Substitutions in a nanobody directed at bacterial aminoacrylate peracid reductase RutC

The starting design is a 120-residue nanobody that sits against a largely helical face of RutC. All structures and binding outcomes described here are computer predictions, not measurements.

Target sequence: MARPVRVGNLVEVSGTAAADEQGNILGGDDYYEQTKAALRIIGEGLGQLGAFLEHVVRTRVYLRDPGRWEDAGRAHGEVFGQIRPANTIVGVAGFVDPRILVEVEATAVVEES

Starting nanobody: QVQLQESGGGLVQAGGSLRLSCAASGSIDDILHMGWYRQAPGKQRELVAAITFKGTTYYANSVKGRFTISRDNAANTVYLQMNSLKPEDTAVYYCNVFARPRGEPFDTYWGQGTQVTVSS

Predicted structure:
């Protein structure tokens, strides 16, 4: 579940894993599929606050194994290839839940409503 | 690759209702969200309502309780039911989708706009 916070035109989404509300991991043991699911979950969270993926200006992709960056990058590119937010992909020592391969955080800036 | 067909605008008296629809067509792999913006003369375009693929909705404060957004994912169509219309709702209403055409990344697509005029 994505956890967005909005202050004015700025929306920040905390690190989001491919996990549903029951804690099941979506996308199995697959970096591409977990990244794809995480981005969809981010989109749902943004929508609650009147922001959308096309408003994203910054992404950070955290990988359990940075050697799998191309799989995560492909999923990121499918969503953001035209939007082209500033992006960082980096390896981490691990996540709280060992089934998680990828977490993504995002920053969006929306037009005044 | 993505074409938006809007309908349902027009002239209505205050207190009346209109239903806008917008169908997305073309070679579309996915649509993550759909929505409606509006722009009155001399004003900036503003978000009116939006709905995500899973049905999460957002409404501008000025329309809450009067407008309802819905979508039919099988038909790639979004609807805006506008009840209790006020003269302040007069604007050109634009359909907006964030969609992935086959073989392309996601991008934003806009309709041509449909005029809604609410007479007092």
């Amino acid at each position: 579940m994505a956890r967005p916070v909005r202050v004015g035109n700025l929306v920040e989404v905390s690190g989001t894993a491919a996990a549903d509300e029951q804690g099941n991991i979506l996308g199995g043991d697959d970096y591409y599929e977990q990244t794809k699911a995480a981005l969809r979950i981010i989109g749902e969270g943004l929508g609650q606050l009147g922001a959308f993926l096309e408003h994203v200006v910054r992404t950070r992709v955290y990988l359990r194994d940075p050697g799998r960056w191309e799989d995560a990058g492909r999923a990121h590119g499918e969503v953001f290839g035209q939007i082209r937010p500033a992006n960082t992909i980096v390896g981490v020592a691990g996540f709280v839940d060992p089934r998680i391969l990828v977490e993504v955080e995002a920053t969006a800036v929306v037009e005044e409503s | 690759q993505v074409q938006l067909q809007e309908s349902g605008g027009g002239l209505v008296q205050a207190g009346g209702s209109l239903r806008l629809s917008c169908a997305a067509s073309g070679s579309i792999d996915d649509i993550l969200h759909m929505g409606w913006y509006r722009q009155a003369p001399g004003k900036q375009r503003e978000l009116v309502a939006a709905i995500t693929f899973k049905g999460t909705t957002y409404y501008a404060n000025s329309v809450k309780g009067r407008f309802t957004i819905s979508r039919d994912n099988a038909a790639n169509t979004v609807y805006l039911q506008m009840n209790s219309l006020k003269p302040e709702d007069t604007a050109v209403y634009y359909c907006n989708v964030f969609a992935r055409p086959r073989g392309e990344p996601f991008d934003t697509y806009w309709g041509q706009g449909t005029q809604v005029t609410v007479s007092s």

Numbering is sequential along each chain, not by an antibody scheme. CDR1 reaches target R40, F52 and E54, while CDR2 lies along the target helix bearing E44 and Q48 and the loop that follows. CDR3 covers target L53, E54 and the stretch from E78 to I83. Substitutions are always in the binder, and each candidate is made from and compared with the reference, the best design so far.

Candidate 1 combines T52Y, F106K and D107Q. Binder T52 hydrogen-bonds to target E44, F106 pairs backbones with target E78 and rests on V79, and D107 lies against target Q82. From what the model says, the combination likely diminishes binding greatly. No reliable pose emerges, and with CDR2 and CDR3 altered together, no single substitution can be blamed.

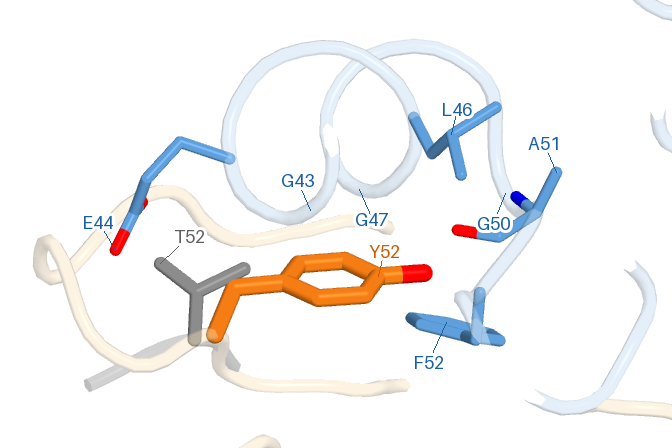
T52Y laid onto the reference pose near target E44, G47 and F52, with the old side chain gray, the new one orange and target residues blue. These views use one predicted model apiece and draw its polar contacts as dashes; some don't hold up in repeat predictions, and the text doesn't count them.

Candidate 2 carries F53S, replacing a CDR2 ring that only grazes target E44. When it is modeled, the complex is strongly destabilized. The binder has no dependable placement, a result that so faint an original contact does not explain.

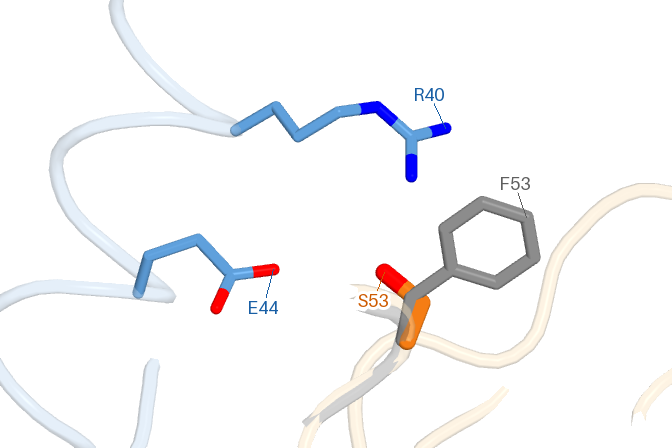
F53S laid onto the reference pose, with target R40 and E44.

Candidate 3 carries T108H, at a CDR3 threonine in marginal contact with target E54. Where this substitution is made, predicted affinity drops steeply. The pose becomes uncertain, perhaps because an imidazole ring is too bulky for this edge of the interface.

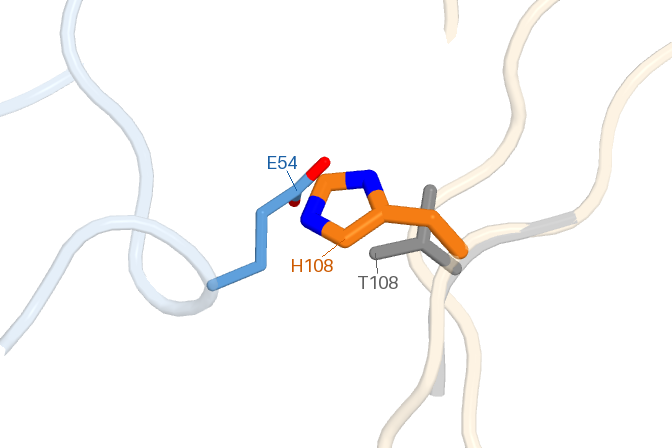
T108H laid onto the reference pose beside target E54.

Candidate 4 carries P105V, at a CDR3 proline resting on target G81 and Q82. The variant gives a large predicted affinity loss. No trustworthy pose is found, and a branched, nonpolar side chain may fit poorly against this stretch of helix.

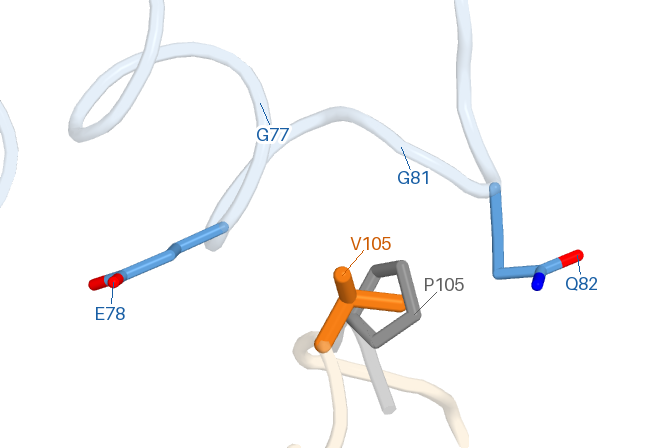
P105V with target E78, G81 and Q82.

Candidate 5 carries F106Y, adding a hydroxyl to the ring that lies on target V79. According to the model, this likely weakens binding severely. The binder is not placed with confidence, possibly because the hydroxyl finds neither room nor a partner at a nonpolar contact.

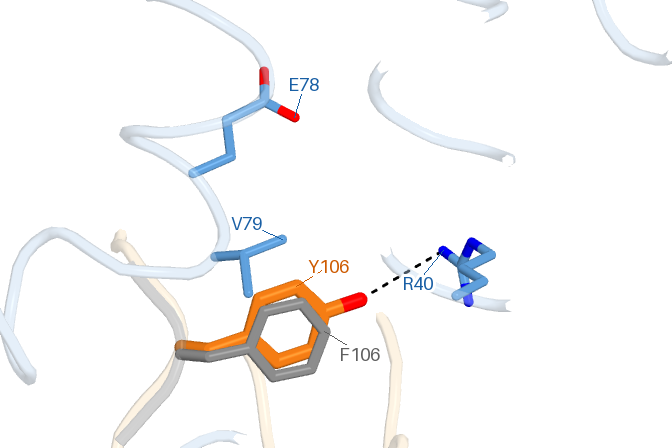
F106Y with target R40, E78 and V79.

Candidate 6 carries H33W. This CDR1 histidine leans on target F52 and hydrogen-bonds to target E54. With tryptophan modeled, the complex is destabilized. No firm pose results, and the larger ring probably cannot satisfy the aromatic and acidic neighbors at once.

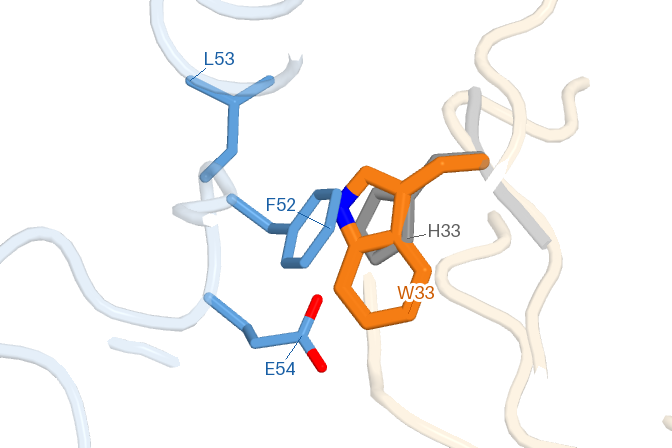
H33W laid onto the reference pose, with target F52, L53 and E54.

Candidate 7 combines A50L, T52S and F106M. Binder A50 touches target F52, T52 bonds to target E44, and F106 engages target E78 and V79. With these substitutions, predicted affinity is roughly preserved, and the reference stands. The pose differs, however: binder L50 meets target F52, S52 meets target G50 and F52, and M106 lies on target E44. The tie therefore says little about whether these residues suit the original pose.

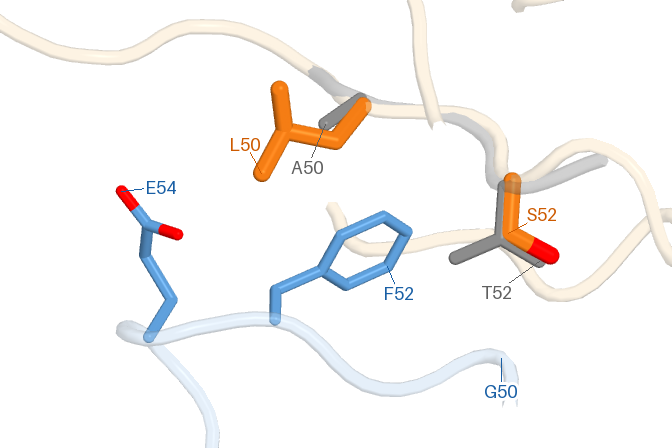
T52S and A50L with target G50, F52 and E54, the old binder laid onto the new pose.

Candidate 8 carries F106L, exchanging the ring on target V79 for an aliphatic branch. The result is a large predicted loss of affinity. No credible pose remains. Since both leucine and tyrosine fare badly, the original pose seems to need the shape of phenylalanine as well as its hydrophobicity.

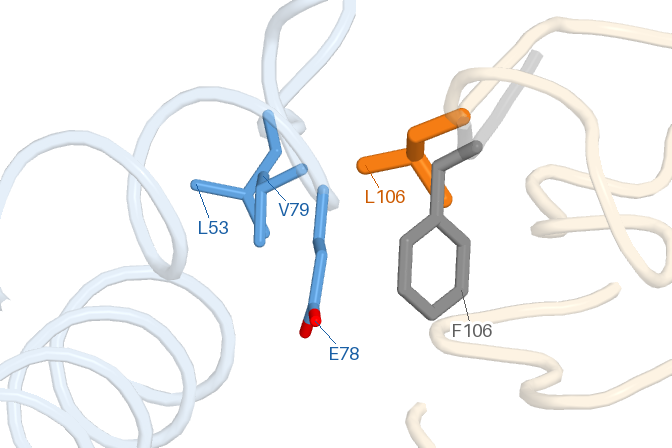
F106L laid onto the reference pose, with target L53, E78 and V79.

Candidate 9 combines D29F, T52G and F53S. Binder D29 has no persistent target contact, T52 bonds to target E44, and F53 brushes the same glutamate. The model indicates that the combination likely enhances binding, and it becomes the reference. Binder F29 makes no lasting contact and G52 only skims target E44, but S53 hydrogen-bonds to target R40 and E44, the latter also through backbone. Binder K54 gains contact with target R40, and T56 adds a backbone hydrogen bond to target E44. CDR2 may be settling differently against the helix. F53S fared badly alone, so its effect depends on context, and no one substitution can be credited.

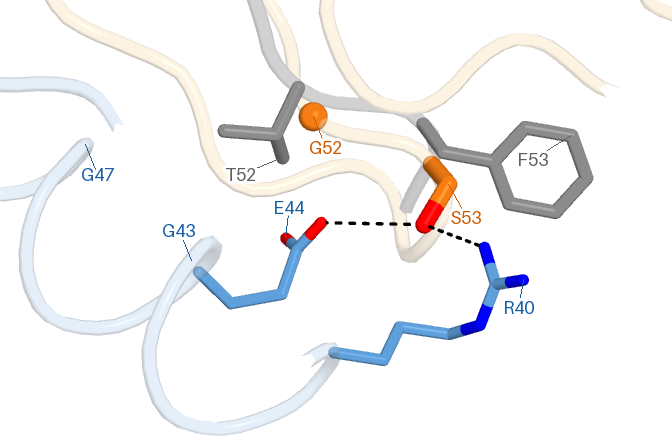
T52G and F53S with target R40, G43, E44 and G47.

Candidate 10 carries D107N, removing the charge from the aspartate against target Q82. When this is modeled, the complex is markedly destabilized. No reliable pose is obtained. The near-identical size of the two residues suggests that the carboxylate matters, consistent with candidate 1, although its contact with a neutral glutamine does not show why.

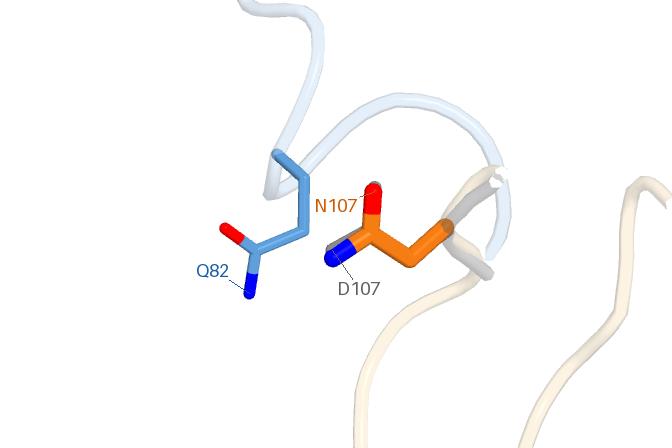
D107N laid onto the reference pose beside target Q82.

Candidate 11 carries G52Q, restoring a side chain where glycine scarcely reaches target E44. Predicted affinity climbs, and this candidate becomes the reference. Binder Q52 lies against target E44 and G47, while S53 gives up its bonds to target E44 and K54 leaves target R40. A long, flexible side chain plausibly covers the helix surface left open by the target's glycine, outweighing those losses.

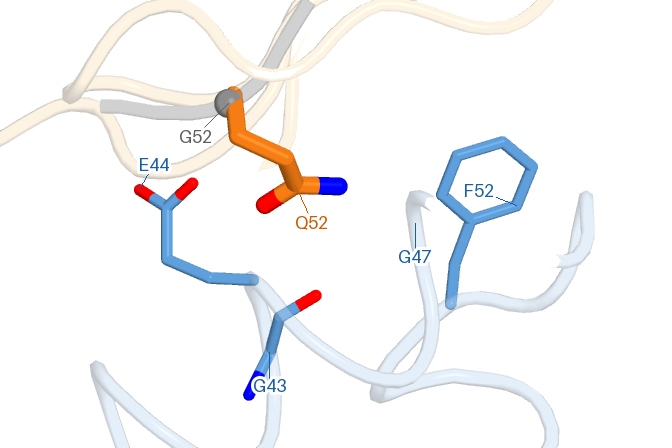
G52Q with target G43, E44, G47 and F52.

Candidate 12 carries T56N, at a CDR2 threonine that hydrogen-bonds to target E44 and rests on Q48. The variant shows a predicted affinity loss. Binder N56 hardly reaches target E44, Q52 leaves target G47, and K54 loses its backbone bond to target E44, though framework L47 picks up target G50. The threonine appears to hold the surrounding loop against the helix.

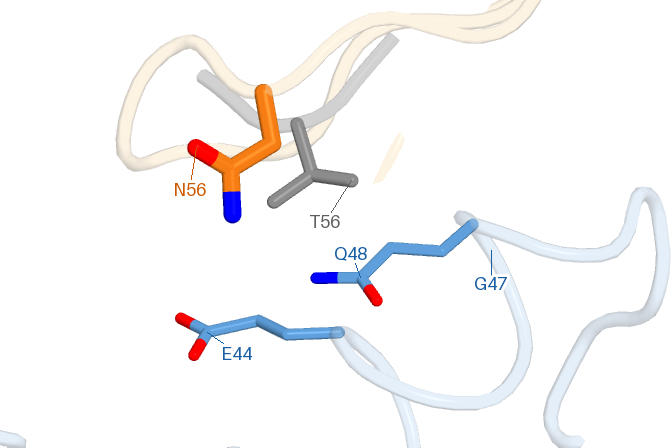
T56N with target E44, G47 and Q48.

Candidate 13 carries T56R, placing a positive charge at the same site beside target E44 and Q48. From the model, this likely reduces binding sharply. The pose is unresolved. Together with asparagine, this suggests that a short hydroxyl side chain serves better here than a longer donor, even one of complementary charge.

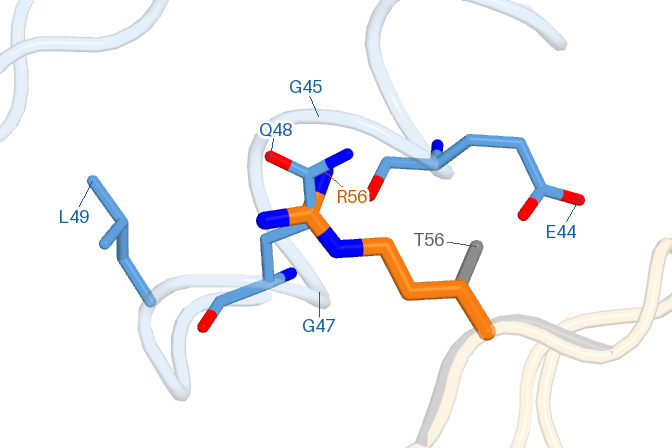
T56R laid onto the reference pose, with target E44, G47 and Q48.

Candidate 14 carries P105S, at the proline on target G81 and Q82. When serine is modeled, the complex is essentially unaffected, and the reference is kept. Binder S105 touches target E78 and hydrogen-bonds to target Q82, which may offset the lost ring. Proline thus seems dispensable, although valine, tried on the starting design, was not accommodated.

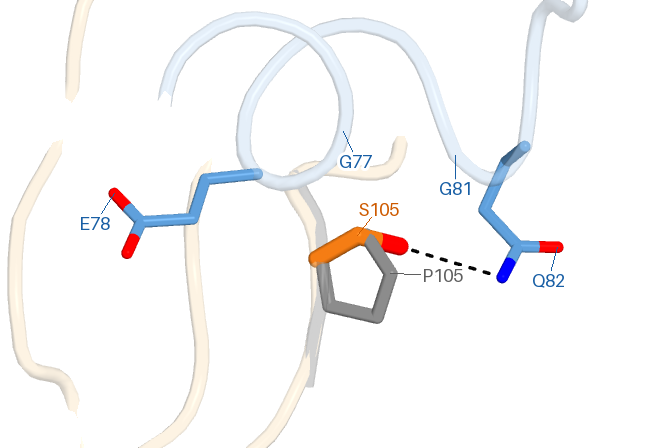
P105S with target E78, G81 and Q82.

Candidate 15 carries S53L, removing the hydroxyl that bonds to target R40. Predicted affinity holds about level, so the reference keeps serine. Binder L53 makes only glancing contact with target E44, and T108 now rests on target E54. The serine's hydrogen bond appears to contribute little in this background.

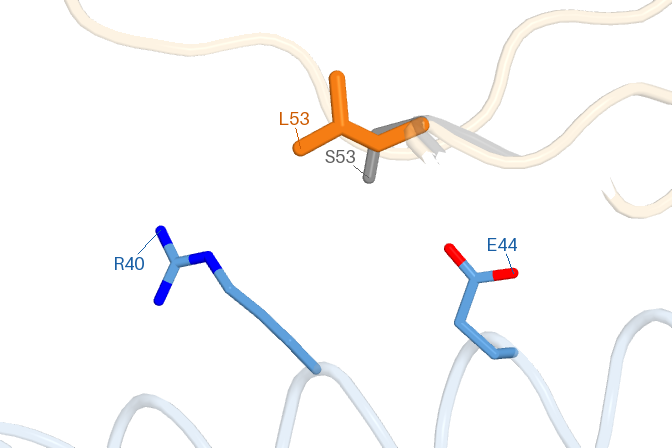
S53L with target R40 and E44.

Candidate 16 carries K54G, at a CDR2 lysine that lies against target E44 and forms a backbone hydrogen bond with it. The variant yields a predicted affinity gain and becomes the reference. Binder G54 keeps that bond, and Q52 extends onto target G43. The lysine had no salt bridge to give up, and glycine may let the loop turn closer to the helix.

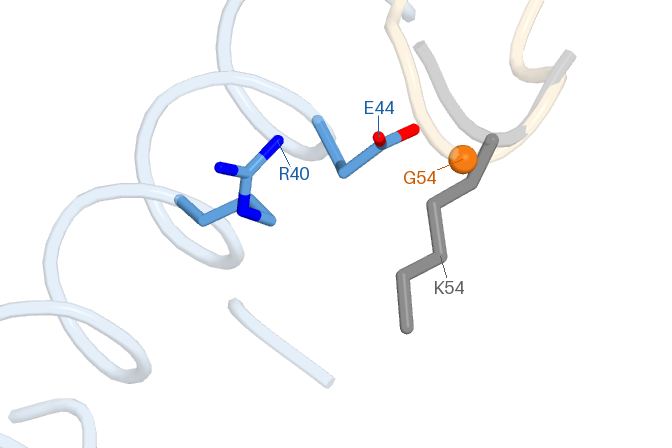
K54G with target R40 and E44.

The best design overall is candidate 16, which differs from the start by D29F, T52Q, F53S and K54G. Its interface is modeled with confidence, and its predicted binding is far better than that of the starting design.

Final nanobody: QVQLQESGGGLVQAGGSLRLSCAASGSIFDILHMGWYRQAPGKQRELVAAIQSGGTTYYANSVKGRFTISRDNAANTVYLQMNSLKPEDTAVYYCNVFARPRGEPFDTYWGQGTQVTVSS

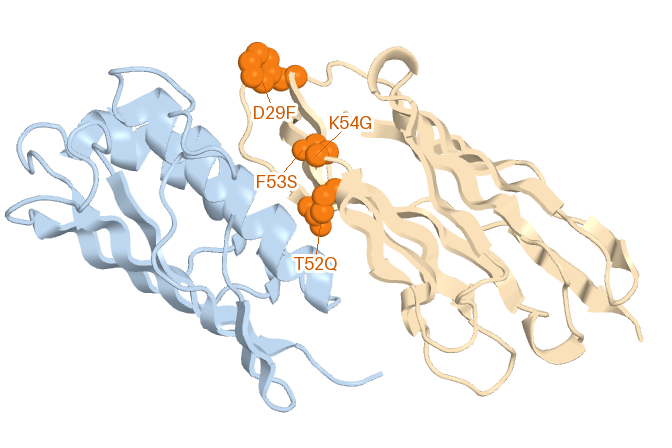
The final complex, with the target pale blue, the binder pale orange and the side chains that differ from the start as orange spheres.

The predictions favor a binder whose CDR2 fits closely around target E44. That means glutamine at binder position 52 to cover target G43, E44 and G47, glycine at 54 for a backbone hydrogen bond, and threonine at 56 for a short polar contact. Position 53 accepts serine or leucine once its surroundings are remodeled. The middle of the interface favors histidine at 33, bridging target F52 and E54, while CDR3 favors phenylalanine at 106 on target V79, aspartate at 107 by target Q82, and proline or serine at 105. The binder's D30 and R100 form salt bridges with target R40 and E78, and its L47, Y58 and F98 supply nonpolar packing, but none of these was varied. The substitutions to avoid are larger rings at 33 and 108, asparagine or arginine at 56, valine at 105, tyrosine or leucine at 106, neutralizing 107, and F53S on its own.